# Substitutions in a minibinder against an Ani s 5-like protein

A helical tyrosine, accompanied by an arginine and a phenylalanine, was the landmark of this binding site, which combined nonpolar patches with charged side chains. The target was an SXP/RAL-2 family protein from Onchocercidae containing an Ani s 5-like cation-binding domain, and the binder was a 64-residue helical minibinder. All structures and effects described here were computed, and none rests on a binding measurement.

Target sequence: MKYFILLSIGLVAGITAQQQSGNTQPDSQSIFPPFLANAPDNIKNQYLAVIKDADSKTSKQIEDDLDKLMRTLGGTYLSEHEKLKKAAEEAKANYEKIRQTVVAKLSPAAREADAKMAAIDNNEKLTNRAKAQQIEAIMKSLSAGVRDEIIRAFQNTN

Starting binder: SDEESREFTKKWIMLHLGNIGKQFAKKSSPELAGLVAWAAIQEWKSLMDVSEEDIEEFIKLMKS

Predicted complex (target, then binder):
């Protein structure tokens, strides 16, 4: 069963509580997961090394690098990392079942386009940036009616 | 146009990330759902450039 877009970066953040409240709102788009907020600098730097090259890596390479880091850190970092990976995989599998019911109701042109985009997303040799660019090329090739059909179909999923 | 195609691609990616996030939230606490939303935003940014307006729309989708 094929999954769309992998939530690899944030899954290692796990159970860490949301950053403490305060009127000085740090960027909610912080590159550090909450559990690293108070980590020693050497741990933060190892995390940064994994993600700084994300544009040149595949999702699998990023996931493998994060797995190695969490195994090195051990303890609760590793156990929470593995728990969240399993939960995310289950969520993606559940959505894939729902997605297939949506795909089955698409027109032939929309279904063919979805199959091409799914194949791109599932190509383990592509970086995430390359995936997005190739999916954009598919979207550009479609009529406005087919693009609208696809978007509307996926807006109505539960 | 290239801008139109990018906006459709952005919305399509957002919908899939949001729908996965909703499946995750059904099986977990609100706190964990918030962390998954944060993670989805980081992954979206690894795929393409996203604006603050885009992120606001995603958050509304996750809550819908």
């Amino acid at each position: 069963m094929k999954y769309f877009i992998l939530l690899s970066i944030g899954l290692v953040a796990g159970i860490t509580a949301q950053q403490q409240s305060g009127n000085t709102q740090p960027d909610s788009q912080s590159i550090f997961p909450p559990f690293l907020a108070n980590a020693p600098d050497n741990i933060k730097n190892q995390y940064l090394a994994v993600i700084k090259d994300a544009d040149s890596k595949t999702s699998k390479q990023i996931e493998d690098d994060l797995d190695k880091l969490m195994r090195t850190l051990g303890g609760t970092y590793l156990s929470e990392h593995e728990k969240l990976k399993k939960a995310a995989e289950e969520a993606k599998a559940n959505y894939e079942k729902i997605r297939q019911t949506v795909v089955a109701k698409l027109s032939p042109a929309a279904r063919e386009a979805d199959a091409k985009m799914a194949a791109i997303d599932n190509n383990e040799k592509l970086t995430n940036r390359a995936k997005a660019q190739q999916i954009e090329a598919i979207m550009k090739s479609l009529s406005a009616g087919v693009r609208d059909e696809i978007i509307r179909a996926f807006q109505n999923t539960n | 146009s290239d801008e139109e195609s990018r906006e459709f691609t952005k919305k399509w990616i957002m919908l899939h990330l949001g729908n996965i996030g909703k499946q995750f939230a059904k099986k977990s606490s609100p706190e964990l759902a918030g962390l998954v939303a944060w993670a989805a935003i980081q992954e979206w940014k690894s795929l393409m450039d996203v604006s603050e307006e885009d992120i606001e729309e995603f958050i509304k989708l996750m809550k819908s």

Each candidate was made from the best design so far, called the parent, and compared with it. Substitutions always refer to the binder.

## 1. Trp38His

Trp38His, in the second helix, improved predicted binding and became the parent. The tryptophan had packed against target Phe32 and Pro33 and hydrogen-bonded to the backbone of Ser30, whereas the histidine rested on target Gly14. In the first helix, binder Phe8 gained target Asp148 and binder Gln23 gained target Asn94, although binder Glu43 and Lys45 lost contacts. The smaller ring may have let the binder settle more favorably.

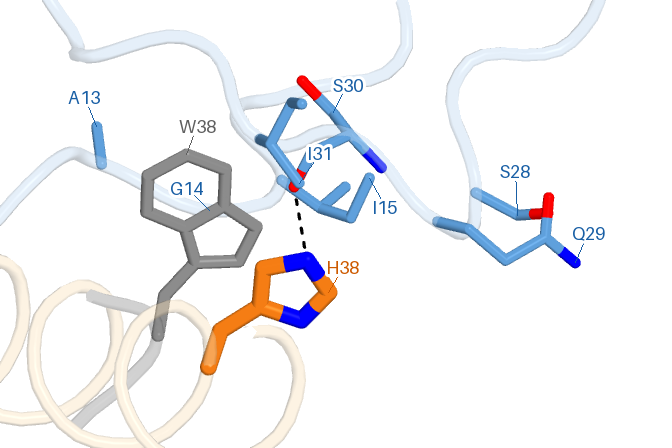
Trp38His near target Gly14 and Ser30, with the old side chain in gray, the new one in orange and target residues in blue. Here and below, any dashes link polar atoms that lie close in one sampled model; the text counts only contacts that most of the models share.

## 2. Asp2Glu/Lys22Leu

With Asp2Glu/Lys22Leu, both in the first helix, predicted binding was greatly reduced. Asp2 had formed a salt bridge with target Lys140, but the longer glutamate only grazed target Glu136. Leu22 lost the lysine's marginal contact with the target's C-terminus. The missing salt bridge was a plausible cause, though the substitutions were not separated.

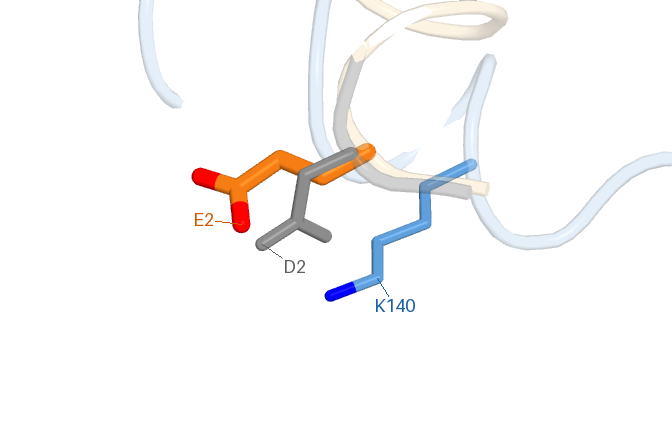
Asp2Glu beside target Lys140.

## 3. Val36Leu/Glu43Ile

Val36Leu/Glu43Ile reduced predicted binding. In the second helix, Val36 had packed against target Leu11, while Glu43 had touched target Leu6 and hydrogen-bonded to the backbone of Leu7. Neither replacement held a steady contact, so the added hydrophobicity apparently found no use.

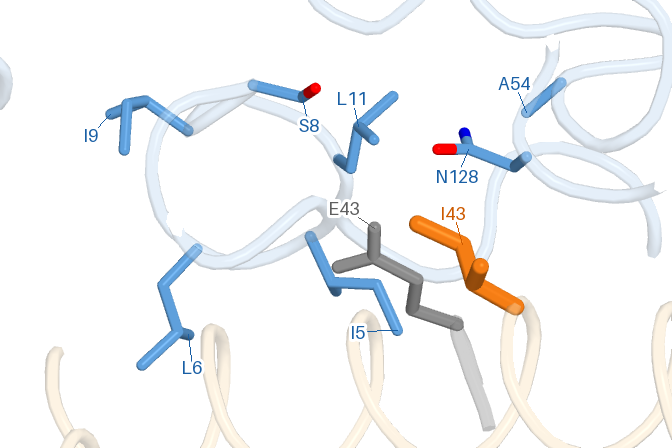
Glu43Ile with target Leu6, Leu11 and Asn128.

## 4. His16Asn/Glu43Lys

A large reduction in predicted binding followed His16Asn/Glu43Lys. In the first helix, Asn16 kept the histidine's hydrogen bond to target Tyr95 and added one to Arg99, but gave up packing on Arg99 and Phe154. Lys43 lost the backbone hydrogen bond to target Leu7 and brought a positive charge close to target Lys131. Repulsion there may have contributed.

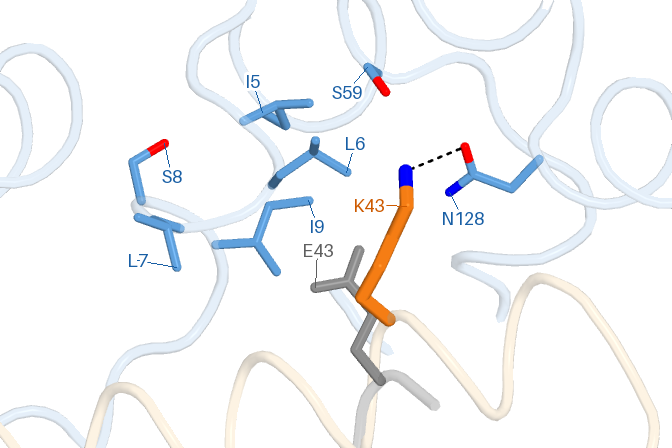
Glu43Lys with target Leu6, Leu7 and Asn128.

## 5. Glu43Lys/Trp44Phe

The candidate Glu43Lys/Trp44Phe showed greatly reduced predicted binding. Lys43 still touched target Leu6 but again lacked the bond to the Leu7 backbone, since lysine cannot replace a carboxylate as an acceptor. Neither aromatic residue at neighboring position 44 contacted the target steadily, so any effect there was probably indirect.

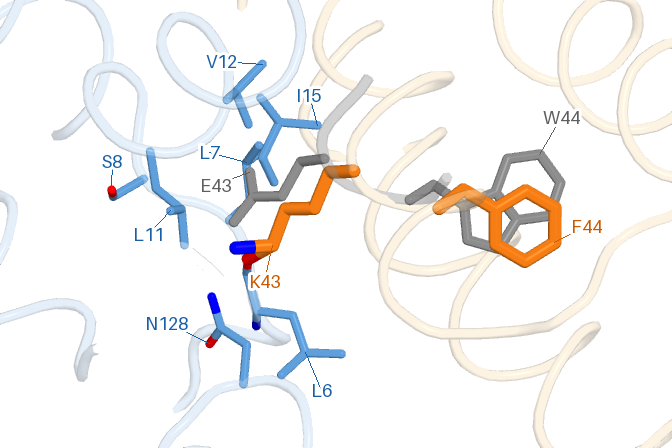
Glu43Lys/Trp44Phe with target Leu6, Leu7 and Ile15.

## 6. Leu17Asn/Leu35Lys

Predicted binding was reduced by Leu17Asn/Leu35Lys, which made a leucine in each helix polar. Position 17 moved from target Leu7 to Ser8, and position 35 from target Gly14 to Pro34. The whole pose shifted, and binder Lys11 lost target Ile151. The leucines may have helped seat the binder, but their roles could not be distinguished.

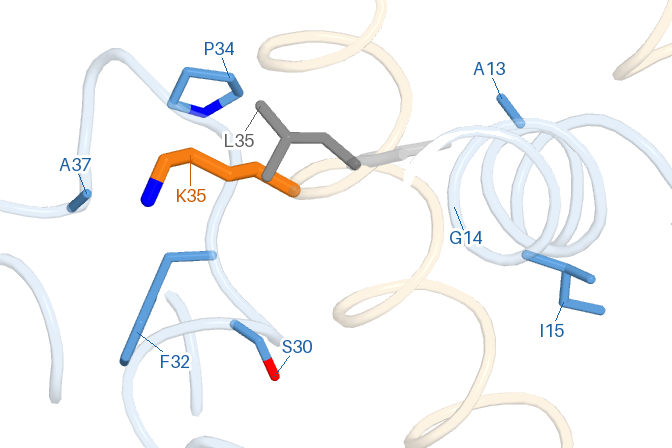
Leu35Lys with target Gly14 and Pro34.

## 7. Phe8Leu/Glu43Lys

Phe8Leu/Glu43Lys sharply reduced predicted binding. From the first helix, Phe8 had spanned target Met139, Arg147, Asp148 and Ile151, whereas the smaller leucine reached only Arg147. Lys43 formed a salt bridge with target Asp55 but once more lacked the backbone hydrogen bond. Diminished packing at position 8 may have added to a cost at position 43.

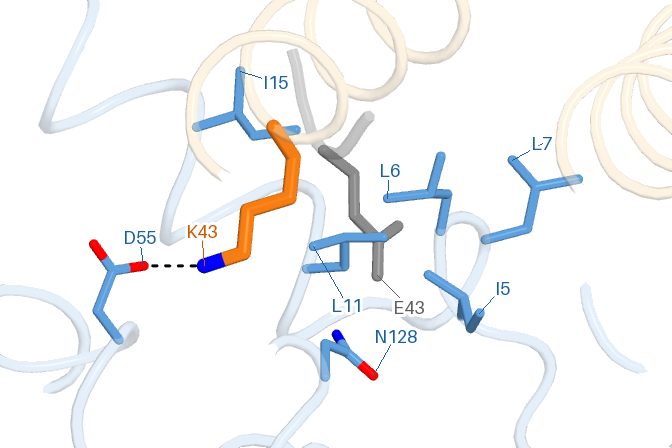
Glu43Lys with target Leu6, Leu7 and Asp55.

## 8. Lys11Tyr/Glu43Asp

For Lys11Tyr/Glu43Asp, predicted binding was reduced. Tyr11, in the first helix, retained the lysine's packing on target Ile151 and added a hydrogen bond to Gln155. Asp43 preserved the negative charge but not the bond to the target Leu7 backbone, perhaps because it was too short. Binder Leu47 also lost target Asn128.

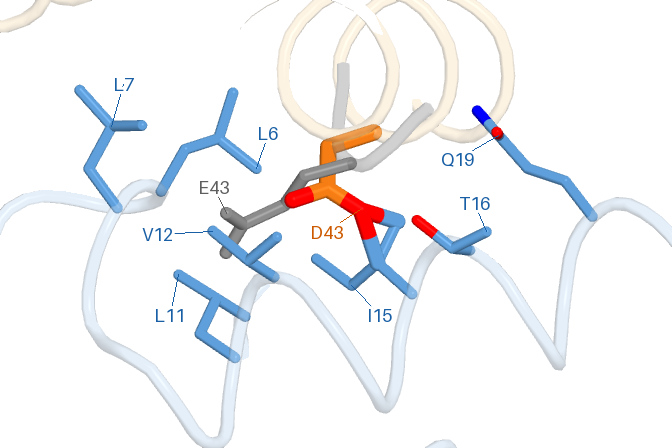
Glu43Asp with target Leu6, Leu7 and Ile15.

## 9. Arg6Leu

Arg6Leu alone reduced predicted binding. The arginine, early in the first helix, had both packed against target Glu136 and formed a salt bridge with it. Leucine kept only the packing, which suggested that charge pairing was the valuable part of this contact.

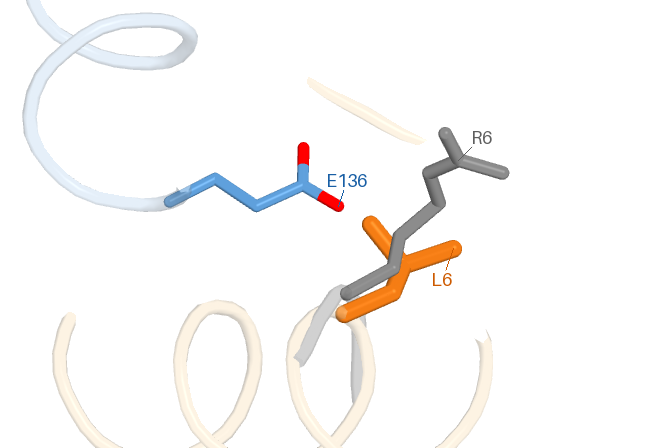
Arg6Leu beside target Glu136.

## 10. Lys11Phe

Lys11Phe greatly reduced predicted binding. Both side chains packed against target Ile151, so the contacts did not explain the loss. Together with the earlier tyrosine candidate, the result hinted that a flexible, charged residue suited this position better than an aromatic ring.

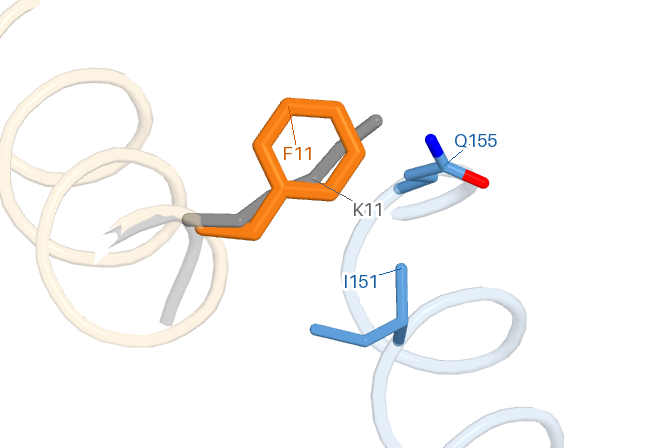
Lys11Phe with target Ile151 and Gln155.

## 11. Leu15Trp

Predicted binding was much reduced with Leu15Trp. In the middle of the first helix, leucine had fitted against target Ile151, Phe154 and Gln155. Tryptophan kept Phe154, hydrogen-bonding to its backbone, but left Ile151 and Gln155 for Tyr95, and binder Asn19 lost its hydrogen bond to target Thr157. The indole was probably too large for the leucine's place.

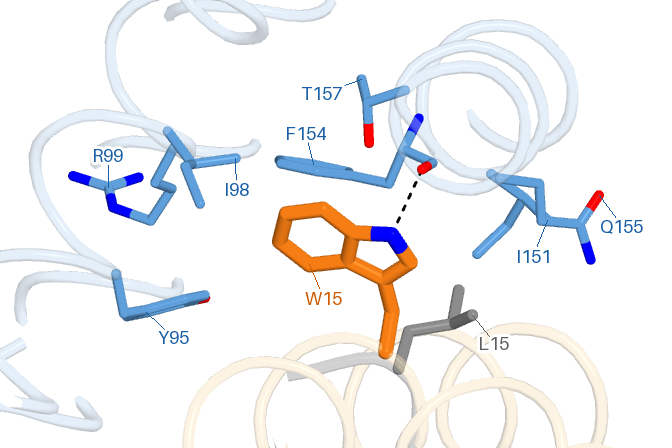
Leu15Trp with target Tyr95, Ile151, Phe154 and Gln155.

## 12. His16Asn/Ser46Arg

His16Asn/Ser46Arg improved predicted binding, and both substitutions were carried into the new parent. Asn16 again hydrogen-bonded to target Tyr95 and Arg99. In the second helix, Ser46 had only brushed target Asp55 and Arg129, whereas arginine formed a salt bridge with Asp55 despite the like charge of Arg129 nearby. Binder Trp12 gained a hydrogen bond to target Asp114 and packing on Ala118.

Neither substitution could be credited alone. The tolerance of Asn16 here did, however, point toward Glu43Lys as the liability in candidate 4.

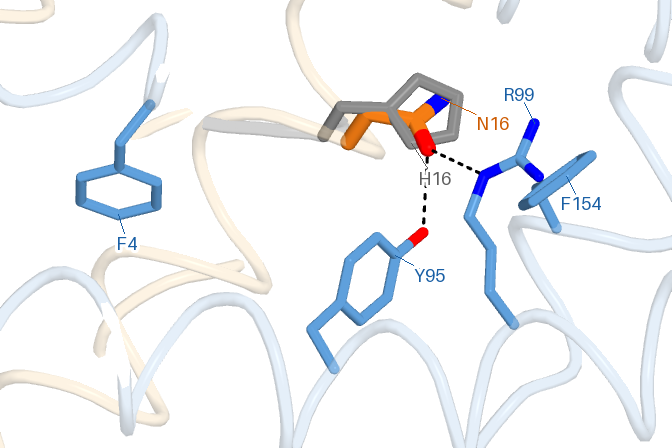
His16Asn with target Tyr95, Arg99 and Phe154.

## 13. Ser5Ala/Leu32Asp

Ser5Ala/Leu32Asp left predicted binding essentially unchanged, and the parent was retained. Ala5, in the first helix, kept the serine's contact with target Lys140 but lost Met139. Asp32, in the second, barely reached target Pro34, against which leucine had packed. Both contacts appeared to be peripheral.

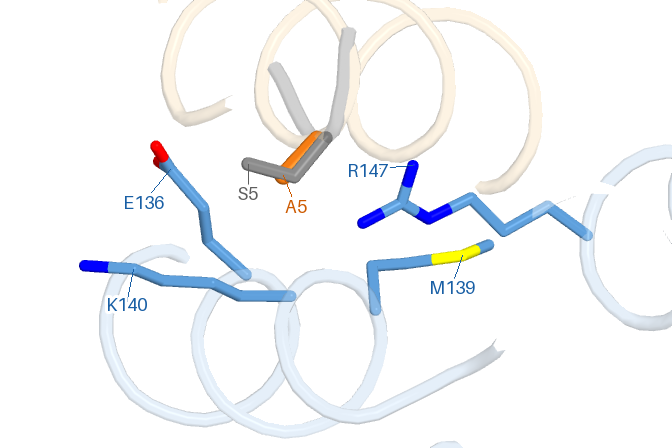
Ser5Ala with target Met139 and Lys140.

## 14. Asn16Ile/Gln23Arg

Asn16Ile/Gln23Arg greatly reduced predicted binding, and the binder could no longer be placed with confidence. In the parent, Asn16 had hydrogen-bonded to target Tyr95 and Arg99, while Gln23, further along the same helix, had lain against target Ala91, Asn94 and Tyr95. An isoleucine side chain cannot form such bonds, and arginine added bulk and charge, but without a reliable structure the cause remained uncertain.

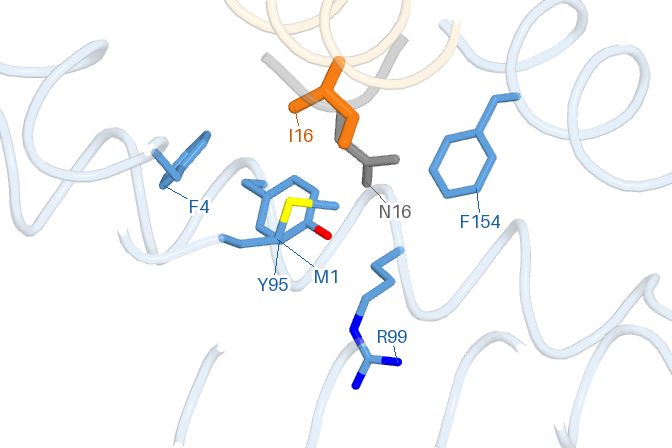
Asn16Ile with target Tyr95, Arg99 and Phe154.

## 15. Arg46Asn

Under Arg46Asn, predicted binding was reduced. Asparagine replaced the salt bridge to target Asp55 with hydrogen bonds to Asp55 and Arg129, and binder Trp12 lost target Ala118. The long, charged side chain thus seemed worth more than neutral hydrogen bonds, even with a like charge close by.

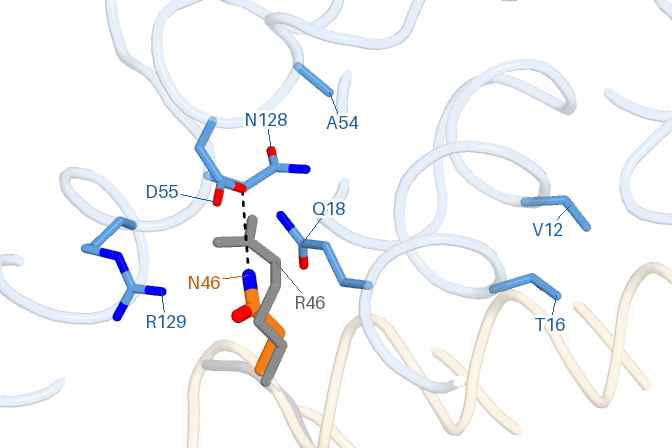
Arg46Asn with target Asp55 and Arg129.

## 16. Leu17Tyr/Gln42Met

Leu17Tyr/Gln42Met brought a large reduction in predicted binding. Leu17 had only skimmed target Ile5 and Leu6, whereas tyrosine hydrogen-bonded to target Asp121. In the second helix, Met42 packed on target Ile15, where glutamine had made no steady contact. These gains did not account for the outcome, although both candidates that replaced Leu17 had now fared poorly.

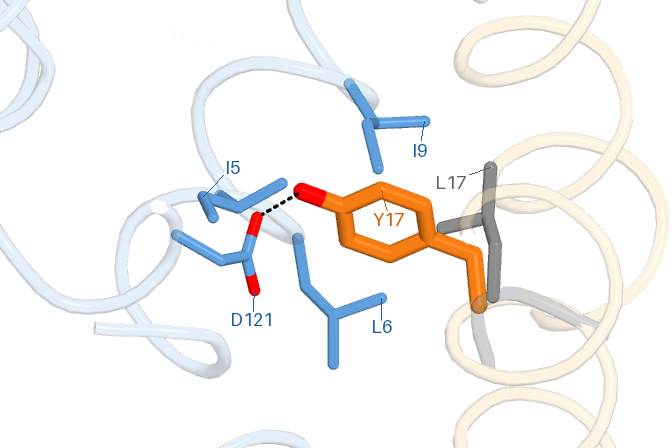
Leu17Tyr with target Ile5, Leu6 and Asp121.

## 17. Ala39Asp

With Ala39Asp, predicted binding was effectively unchanged, so the parent was kept. The alanine, in the second helix, had scarcely touched the target. Aspartate lay along target Leu11 to Ile15 and hydrogen-bonded to the backbone of Val12 and Ile15, while binder Phe24 lost target Leu84. The cost of desolvating a carboxylate may have offset the new bonds.

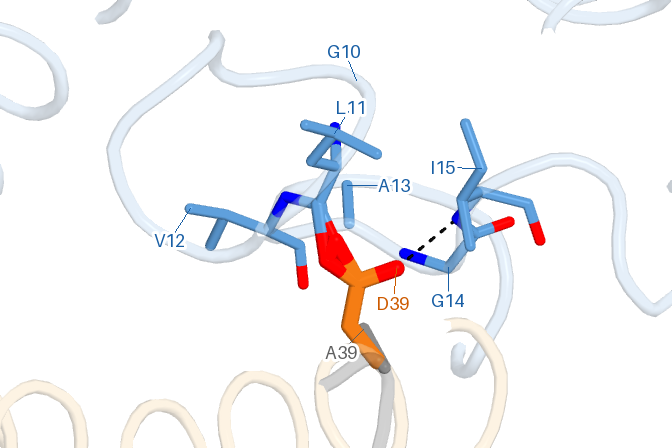
Ala39Asp beside target Leu11, Val12, Gly14 and Ile15.

## 18. Leu15Lys/Glu43Val

Leu15Lys/Glu43Val greatly reduced predicted binding. Lys15 kept the leucine's contacts with target Ile151, Phe154 and Gln155 but placed a charge on a largely nonpolar patch. In this parent, Glu43 had packed on target Ile9 and hydrogen-bonded to Asn128, and valine did neither. The pose shifted, breaking the links from binder Asn16 to target Arg99 and from binder Arg46 to target Asp55. Either substitution could have been responsible.

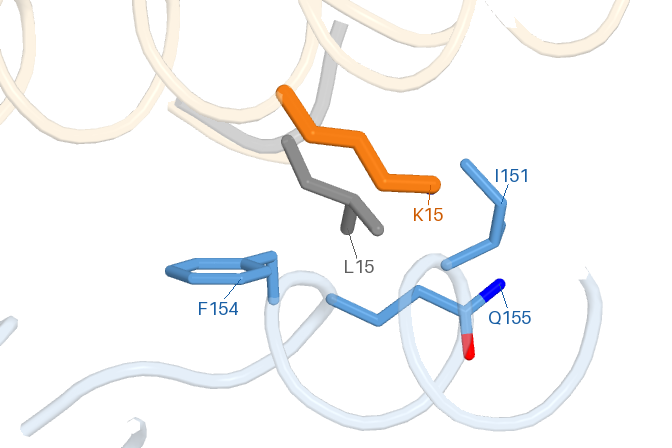
Leu15Lys with target Ile151, Phe154 and Gln155.

## The final design and the preferences of the site

The best design was candidate 12, which carried His16Asn/Trp38His/Ser46Arg. Its predicted binding was greatly improved over the start, and its interface was modelled with confidence.

Final binder: SDEESREFTKKWIMLNLGNIGKQFAKKSSPELAGLVAHAAIQEWKRLMDVSEEDIEEFIKLMKS

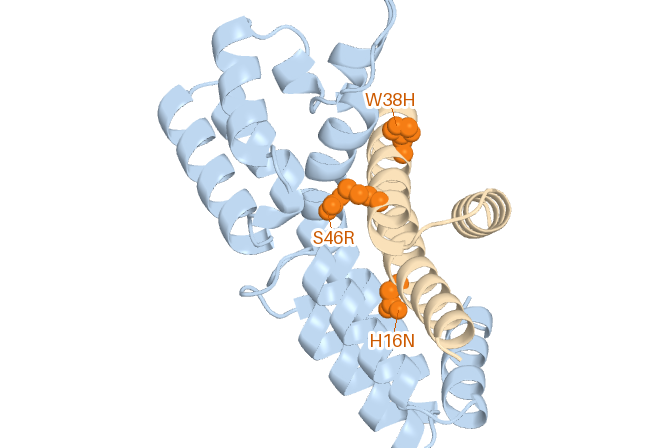
The final complex, with the target in pale blue, the binder in pale orange and the side chains that differ from the start as orange spheres.

The predictions favored a first helix with closely fitted nonpolar side chains: Phe8 against target Met139 and Ile151, and Leu15 against target Ile151 and Phe154. Binder Trp12, between target Met117, Ile135 and Met139, and binder Ile20 and Phe24, near target Ala91, also carried the interface, although they were never varied. At position 16, a polar residue able to hydrogen-bond to target Tyr95 was present in every parent.

Around this core, the predictions favored complementary charges, most clearly binder Arg6 against target Glu136 and binder Arg46 against target Asp55, and more tentatively binder Asp2 against target Lys140. Histidine was preferred to tryptophan at position 38, while positions 5, 32 and 39 tolerated the substitutions tried.

The predictions disfavored aromatic rings at position 11, tryptophan at position 15 and the removal of either arginine. Every candidate that replaced Glu43 or Leu17 also had reduced predicted binding, though always alongside another substitution. Extra contacts were not enough in themselves, and the computed preference was for side chains matching the local size and charge of the target.